Student: My target is a flavin reductase-like domain protein from Microbacteriaceae, and my starting design is a 76-residue minibinder. Which surface does the binder cover?
Target sequence: MDAAHVRIDPAILYFGTPVALLSTVGVDGRVNLAPMSSLFLLGSTAVLGMGSRSQTAANLRDTGEVVINLPSADQVDAVDRLALTTGRDPVPADKAAVGYRHVADRFAHAGLTPHASETVAPPRALECPVALEGRVIEAHPLEEGGAATYEVRVTRVHVHRAVLGSGRTGSTPTAGAR
Starting binder sequence: SITLLEALGGKRIFQVMDKNKPVLIAAKIEDGKVKILGYSRDGKKYPYDESDFKSINFQIPDEDNLNFLLDVEFRD

Co-folded model of the target and the binder:
């Protein structure tokens, strides 16, 4: 009996996953920064999932460029401050209905410092211990419309000098470090 | 050489759901195990307290690619 299954109808089909902060730039030059947790890495490729009406999604479609910033536990406040905010103006109706508000300068709002990237236009978040620069190579609309996945080839891997200790050695190329 | 998890000092922020609301979990990953450092609920931060959790389930589906799953159940 304890090993028997029961069928349920969960409100959310979701597992807890790590958070990343995505830097993107619009065709108008405006920098965006947004949290997300629908991300995984396979070799030198990252797979991102997001709603198609987000400013991040628009920037990815328009430019194909992104920085995937990996915050440590010390940046919880930055992630919290970005929660329920969007770089879109006006706020999409579905996001407004759940309490999202527009914030234009999203790095300042998060208390994070933009730093220039080497291969892509979006800046890195200086305070995040890891930053992955990347370019979109494919996008896949999901069957349940309104969302898509994005395959991102990682082009640069940046880590804080302090975490390397006394001598830097090359990262093992497991996540596109080159 | 250094892994990306080592570059993060083993520290990650996870997003989990509790009663359809997101909760941010500050965690440290060490030796394949998770240690919860604290959490943020409705914009307010709480330190780790074992009595707040009914269960904590942590899995590493793919160590090489930072693929981690954290599933928690909060005590009512």
């Amino acid at each position: 009996m304890d090993a028997a299954h029961v069928r349920i109808d969960p409100a959310i089909l979701y597992f807890g996953t790590p958070v990343a902060l995505l830097s993107t730039v619009g065709v108008d030059g405006r920098v965006n920064l947004a949290p997300m947790s629908s991300l995984f890495l396979l070799g030198s490729t990252a797979v991102l999932g997001m709603g198609s009406r987000s400013q991040t999604a628009a920037n990815l479609r328009d430019t194909g460029e992104v920085v995937i910033n990996l915050p440590s536990a010390d940046q919880v406040d930055a992630v919290d401050r970005l929660a329920l905010t969007t770089g879109r103006d006006p706020v999409p109706a579905d996001k407004a209905a759940v309490g999202y508000r527009h914030v234009a300068d999203r790095f300042a709002h998060a208390g994070l410092t933009p730093h220039a990237s080497e291969t892509v236009a979006p800046p890195r978040a200086l305070e995040c211990p890891v930053a992955l620069e990347g370019r979109v190579i494919e996008a896949h609309p999901l069957e349940e419309g309104g969302a898509a996945t994005y395959e991102v080839r990682v082009t640069r891997v940046h880590v804080h000098r302090a975490v390397l200790g006394s001598g830097r050695t090359g990262s093992t190329p497991t996540a596109g470090a080159r | 050489s250094i892994t990306l998890l080592e570059a993060l000092g083993g520290k990650r922020i996870f997003q989990v759901m509790d009663k359809n609301k997101p909760v941010l979990i500050a965690a440290k990953i060490e030796d394949g195990k998770v240690k919860i450092l604290g959490y943020s609920r409705d914009g307010k931060k709480y330190p780790y307290d074992e009595s707040d959790f009914k269960s904590i389930n942590f899995q590493i589906p793919d160590e090489d690619n930072l693929n981690f799953l954290l599933d928690v159940e909060f005590r009512d």

Tutor: A mostly greasy one. The target offers the strand T17–V19, the loop before it with I12 and Y14, and a patch around L41, L70, V130 and V159. Beside these lie the loop P71–Q75 and the helix holding V76 and V79. Acids D74, D77 and D80 sit along that edge. The binder's first strand runs alongside the target's T17–V19 strand. Everything here, complexes and binding effects alike, is computed; nothing was measured.

Student: The first mutant carries N20D and L66F, both in binder loops. What happens?

Tutor: Predicted affinity falls sharply, so the starting design remains the template. There, N20 only grazes the target's A11 and I12, while L66 rests against L41. In the mutant, the model can't settle where the binder sits, so there are no new contacts to read. Nothing here separates the two mutations or explains the fall.

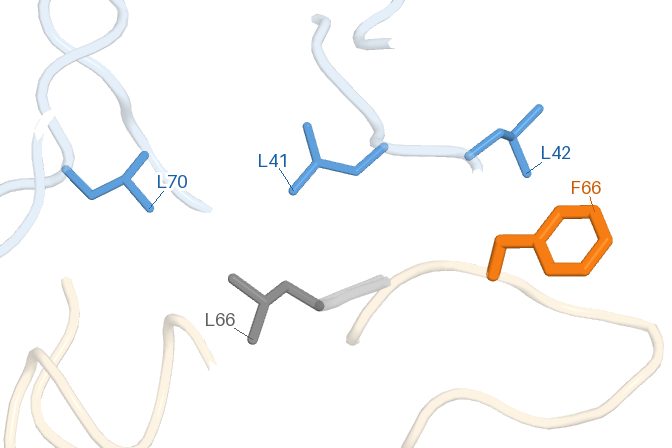
Close-up of L66F laid onto the earlier design's pose, with the old side chain gray, the new one orange and target residues L41, L42 and L70 blue. Only one of the repeated predictions is pictured each time, with dashes for its possible hydrogen bonds; the description keeps to bonds found in a majority of the models.

Student: Next come E6T on helix 1 and Q15A on the first strand.

Tutor: This pair is predicted to destabilize the complex severely, and the template stays. E6 lightly meets the target's V163. Q15 uses its backbone to hydrogen-bond with Y14 and T17. Alanine also has a backbone that could do this, so the contacts don't explain the loss, and the binder's placement becomes uncertain.

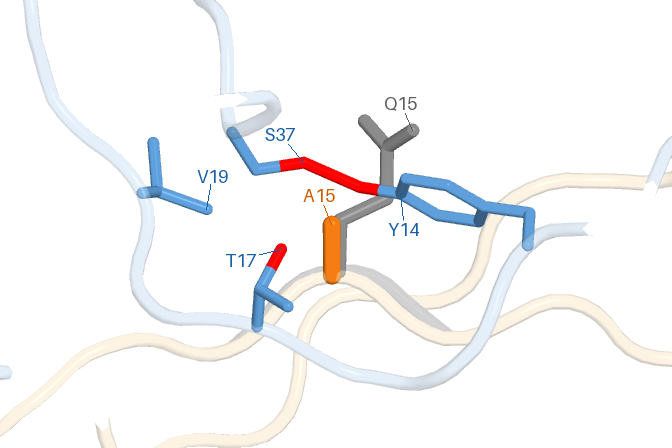
Close-up of Q15A, with target residues Y14, T17, V19 and S37.

Student: What about K11W, D64E, L66Q and D71E together?

Tutor: A large predicted drop in affinity; the template is unchanged. K11 lies against the target's S72 and A73 and forms a salt bridge with D74. Tryptophan has no charge to offer D74, which probably hurts. L66Q also puts a polar group near L41, while D64E and D71E keep their charge. With four mutations and no reliable pose, the blame can't be divided.

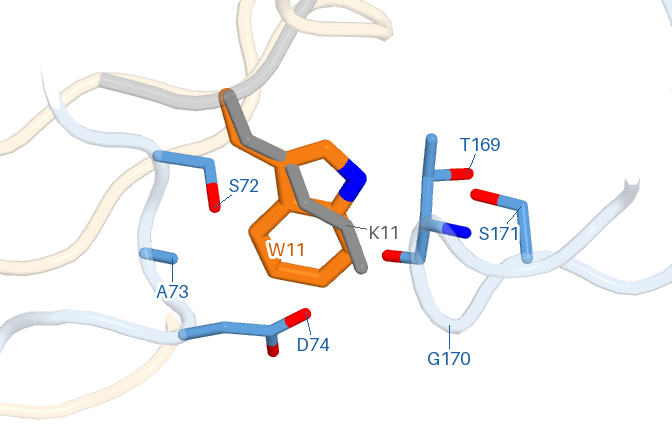
Close-up of K11W, with target residues S72, A73 and D74 among those drawn.

Student: Then I13S on the first strand, with S40G on the third.

Tutor: Predicted affinity again falls a long way, and the template holds. I13 is buried among the target's V19, P71, S72, A73 and V76, and its backbone pairs with V19. Serine is small and polar, so it likely fills that greasy pocket poorly. S40 hydrogen-bonds to D80, and glycine has no side chain to do so. Either change could matter; the model finds no dependable arrangement for the mutant.

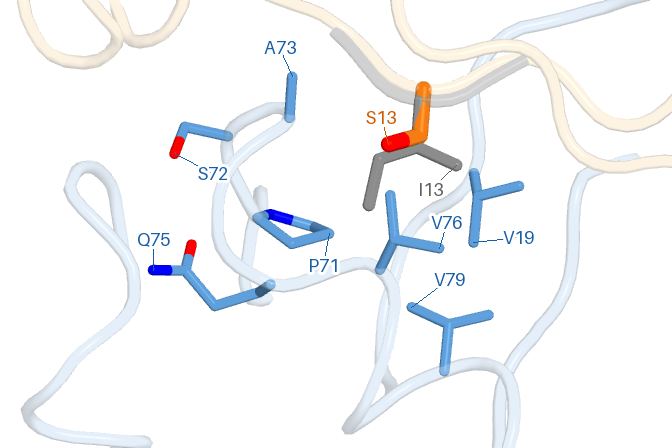
Close-up of I13S laid onto the earlier design's pose, with target residues V19, P71, S72, A73 and V76 among those drawn.

Student: Now Q15K, together with L69Q on the last strand.

Tutor: Predicted affinity rises, and this mutant becomes the template. K15 keeps the backbone hydrogen bonds to the target's Y14 and T17, and its side chain now lies along Y14 and S37. Q69 touches less than L69 did, grazing only G16. The longer lysine may help by covering more of the target, but the pair was tried only together.

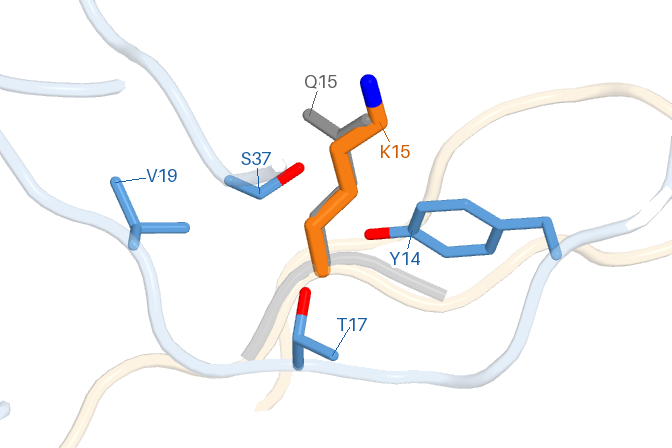
Close-up of Q15K, with target residues Y14, T17, V19 and S37.

Student: On that template, what do I2V, A7S, L24M and F68R do?

Tutor: They are predicted to destabilize the complex strongly, so they are dropped. I2 brushes the target's V159, A7 sits against the same valine, L24 meets V76 and V79, and F68 covers P18. F68R is the most drastic swap, putting a charge where a greasy ring met proline, and may be costly. The other three are milder, but the binder is no longer placed with confidence, and none can be cleared.

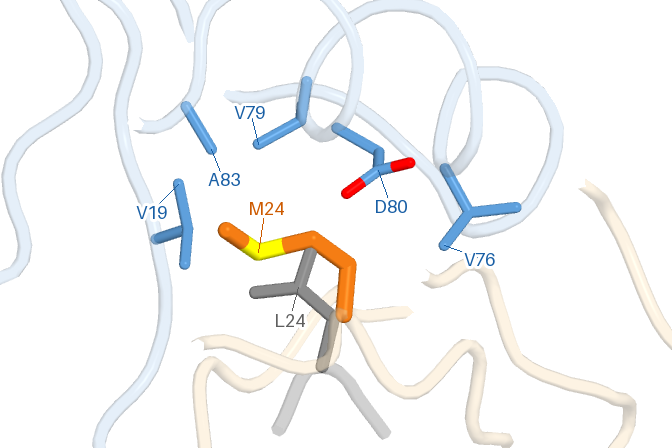
Close-up of L24M, with target residues V76, V79 and D80 among those drawn.

Student: And L4F on helix 1 with F14W on the first strand? Both stay greasy.

Tutor: Even so, predicted affinity drops steeply, and the template is kept. L4 leans on the target's V130, and F14 on T17 and P18. Both replacements are bulkier, so crowding is a plausible reason. The model gives no trustworthy pose in which to check it.

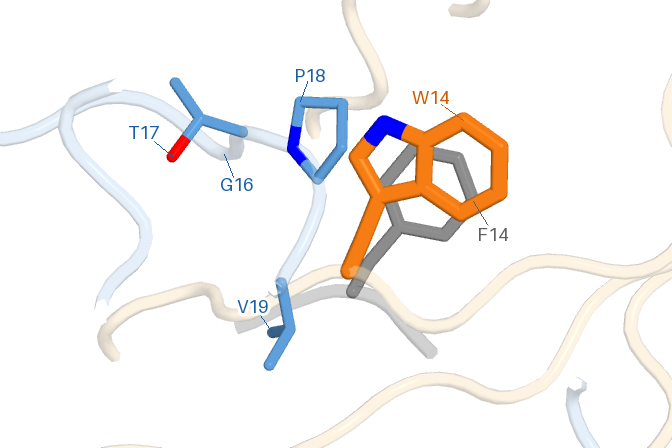
Close-up of F14W, with target residues G16, T17, P18 and V19.

Student: The next mutant has L8Y, K11N, M17Q and L70Y.

Tutor: A severe predicted loss; the template stands. L8 nestles among the target's L70, S72, P129 and V130, M17 covers Y14, and L70 of the binder pairs through its backbone with G16. K11 carries the salt bridge to D74, which uncharged asparagine can't replace. That is one likely cost among four changes, and the mutant's own contacts can't be read.

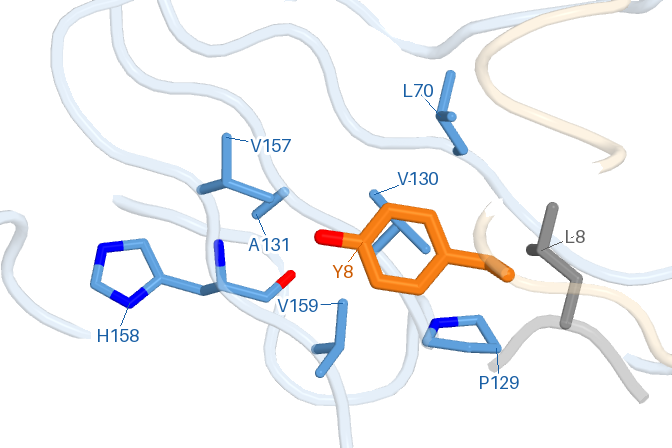
Close-up of L8Y laid onto the earlier design's pose, with target residues L70, P129 and V130 among those drawn.

Student: L8E, K15L, F68Y and L70N?

Tutor: Predicted affinity falls heavily, and nothing is carried forward. L8E puts a negative charge into the greasy site formed by the target's L70, P129 and V130, a probable penalty. K15L replaces the lysine lying along Y14 and S37, F68Y alters the ring at P18, and L70N changes the residue paired with G16. The binder's position is again unresolved, so their shares are unknown.

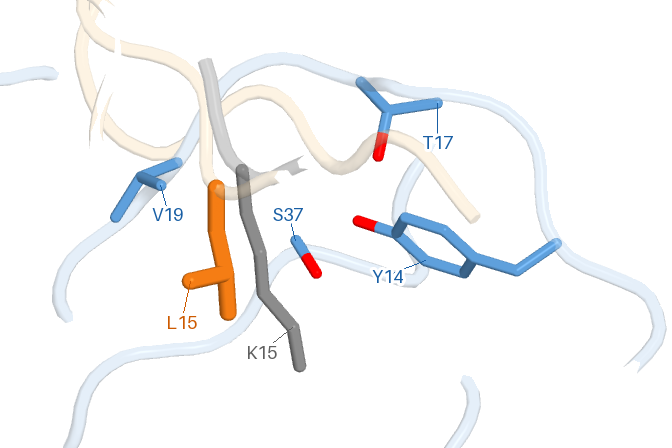
Close-up of K15L laid onto the earlier design's pose, with target residues Y14, T17, V19 and S37.

Student: I13N with A26I, on strands 1 and 2?

Tutor: That mutant is predicted to destabilize the complex badly, leaving the template as it was. Asparagine, like serine before it, is a polar stand-in for I13 among the target's V19, P71 and V76, and that mismatch is a reasonable suspect. A26 only skims A73, so the effect of isoleucine there is unclear. No firm pose emerges.

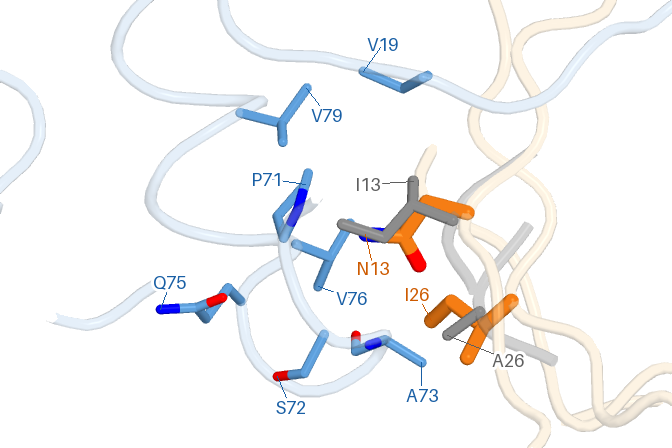
Close-up of I13N and A26I, with target residues V19, P71, A73 and V76 among those drawn.

Student: R12K, with F14W once more?

Tutor: Another large predicted fall, with no change of template. R12 rests on the target's P18, and lysine keeps its positive charge. F14W again enlarges the ring facing T17 and P18, so excess bulk remains a fair guess. F14W has now failed in the predictions with two different partners, but never been tested alone.

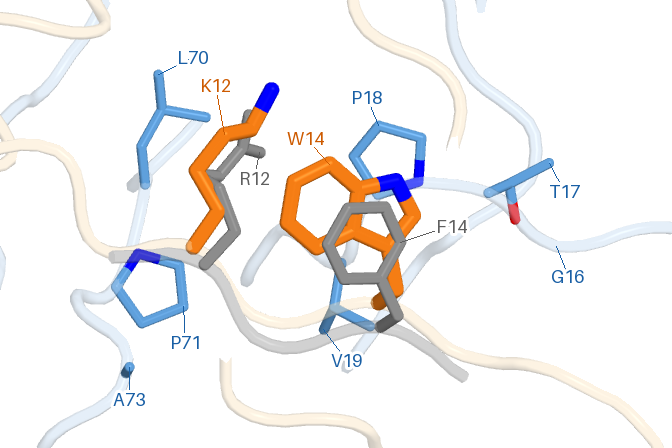
Close-up of F14W and R12K, with target residues T17 and P18 among those drawn.

Student: Now R12V, M17F, A26R and P61L.

Tutor: This set is predicted to stabilize the complex, and it becomes the template. V12 still covers the target's P18. F17 reaches I12 as well as Y14, perhaps because its ring is broad and greasy. R26 lies over A73 and V76, where A26 merely skimmed A73. Residue 61 meets nothing before or after. N20 gains contact with I12, while N67 loses F40. The gain belongs to the set, not to any one member.

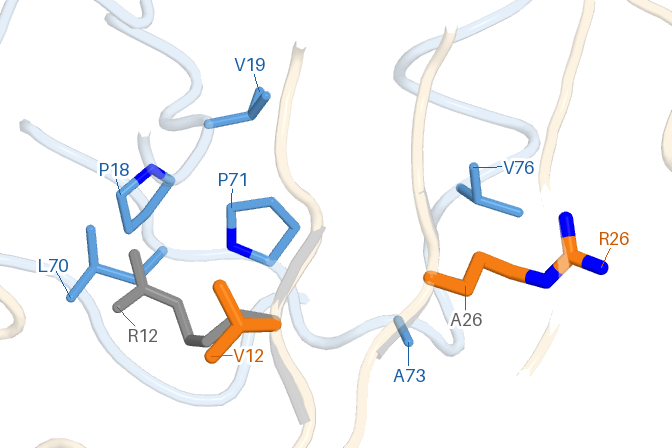
Close-up of R12V and A26R, with target residues P18, A73 and V76 among those drawn.

Student: P22E and L66F on top of that?

Tutor: Predicted affinity rises again, and the pair is carried forward. F66 now sits firmly against the target's P18 and L70, which L66 only grazed in this template; its larger ring plausibly helps. E22, like P22, has no steady contact. Elsewhere, L4 meets L70, K11 gains backbone pairing with A73, and the N65 side chain hydrogen-bonds to the backbone of G43. L66F appeared earlier beside N20D in a much weaker mutant, so its effect depends on its company or on the template.

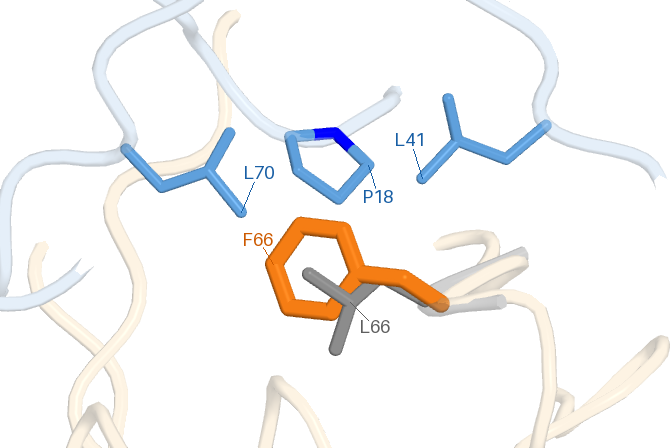
Close-up of L66F, with target residues P18, L41 and L70.

Student: Then L4W, A7N, N65H and N67V.

Tutor: Predicted affinity falls clearly, though less drastically than in many earlier mutants, and the template stays. W4 leaves the target's L70 for L41, V130, L132 and V157. N7 touches V130 and V159. H65 gives up the bond to G43 but pairs by backbone with L41, and V67 grazes F40. F66 gains L39 and L41, while I2 loses V163 and L8 loses V130. Contacts are gained overall, so they don't explain the fall.

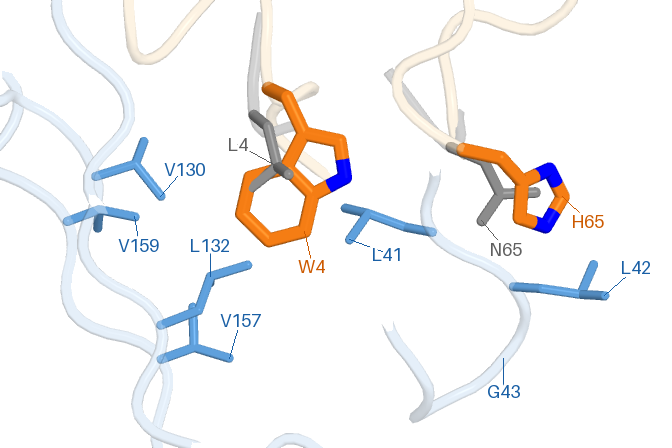
Close-up of L4W and N65H, with target residues L41, L42, G43, V130 and L132 among those drawn.

Student: A7R, K11R, N67M and Q69T?

Tutor: Predicted affinity plunges, and the template is retained. Yet R11 keeps the salt bridge to the target's D74 and the pairing with A73, T69 still meets F15, and M67 gains F40 and L42. R7 still touches V159, though a large charged side chain may suit that greasy spot badly. I2 loses V163 and L4 gains V130. These contacts don't account for so large a drop.

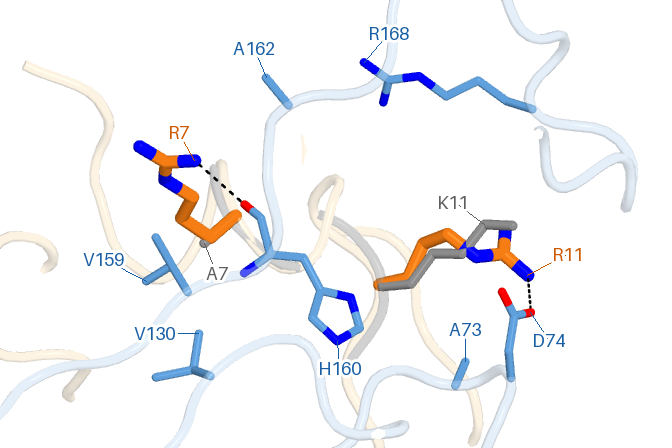
Close-up of K11R and A7R, with target residues A73, D74 and V159 among those drawn.

Student: N65L and L70Y?

Tutor: They are predicted to destabilize the complex greatly, so neither is kept. Leucine can't make N65's side-chain hydrogen bond to the target's G43, a likely cost, and it only skims L41 and L42. Y70 trades backbone pairing with G16 for a side-chain bond to that residue's backbone. K11's pairing with A73 and K15's with T17 also vanish, as does F14's contact with T17.

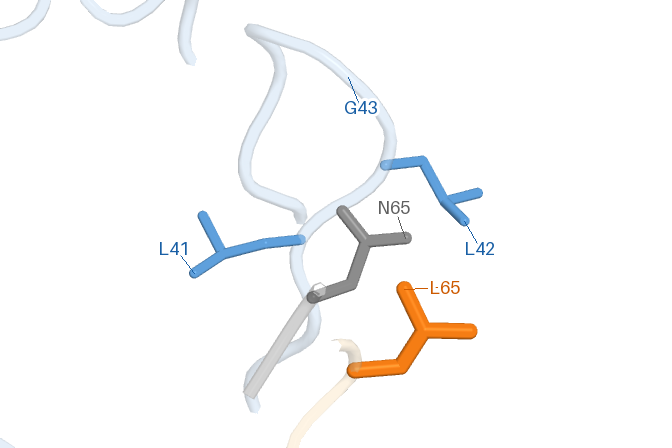
Close-up of N65L, with target residues L41, L42 and G43.

Student: And K15E with K45R?

Tutor: Predicted affinity collapses, and the template survives. K15 lies along the target's Y14 and S37, and also hydrogen-bonds to S37. K45 forms a salt bridge with D77, and arginine would keep that positive charge. Reversing the charge at 15 is the bigger chemical change and so the likelier problem, but no clear pose is left to confirm it.

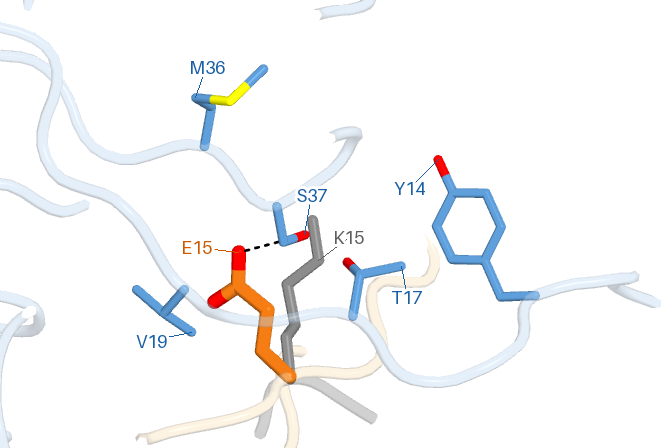
Close-up of K15E, with target residues Y14, T17 and S37 among those drawn.

Student: So which design ends up best?

Tutor: The mutant that added P22E and L66F. It also carries Q15K, L69Q, R12V, M17F, A26R and P61L, and its predicted affinity is far above the starting design's.
Final binder sequence: SITLLEALGGKVIFKVFDKNKEVLIRAKIEDGKVKILGYSRDGKKYPYDESDFKSINFQILDEDNFNFQLDVEFRD

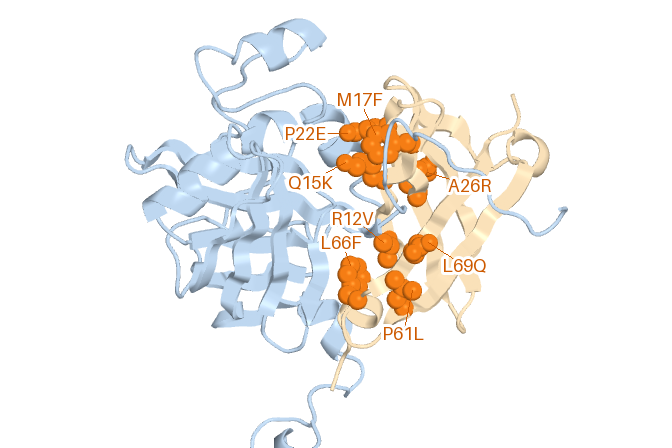
The whole final complex, with the target pale blue, the binder pale orange and the side chains that differ from the start shown as orange spheres.

Student: What does this target want from a binder, then?

Tutor: The predictions favor a greasy core with charges at its edge. I13 fills the site around the target's V19, P71 and V76, and both polar replacements came with large losses. L8 suits the patch at L70, P129 and V130; tyrosine and glutamate there each belonged to failing sets. Keep F14 against T17 and P18, since tryptophan fared badly twice. V12 and F66 add greasy cover at P18, and F17 does so at I12 and Y14.

At the edge, K11 faces D74 and K45 faces D77. Uncharged residues at 11 appeared only in losing sets; arginine kept the salt bridge there, but its set lost too. Lysine at 15 looks better than the alternatives tried, R26 covers A73 and V76, S40 bonds to D80, and N65 reaches G43. Keep the first strand's backbone pairing with T17 and V19, and small A7 beside V159.

Avoid polar or acidic side chains in the greasy core, and don't assume extra bulk or extra contacts will help. Most mutations were tried in company, so these are leanings to test one at a time, not rules.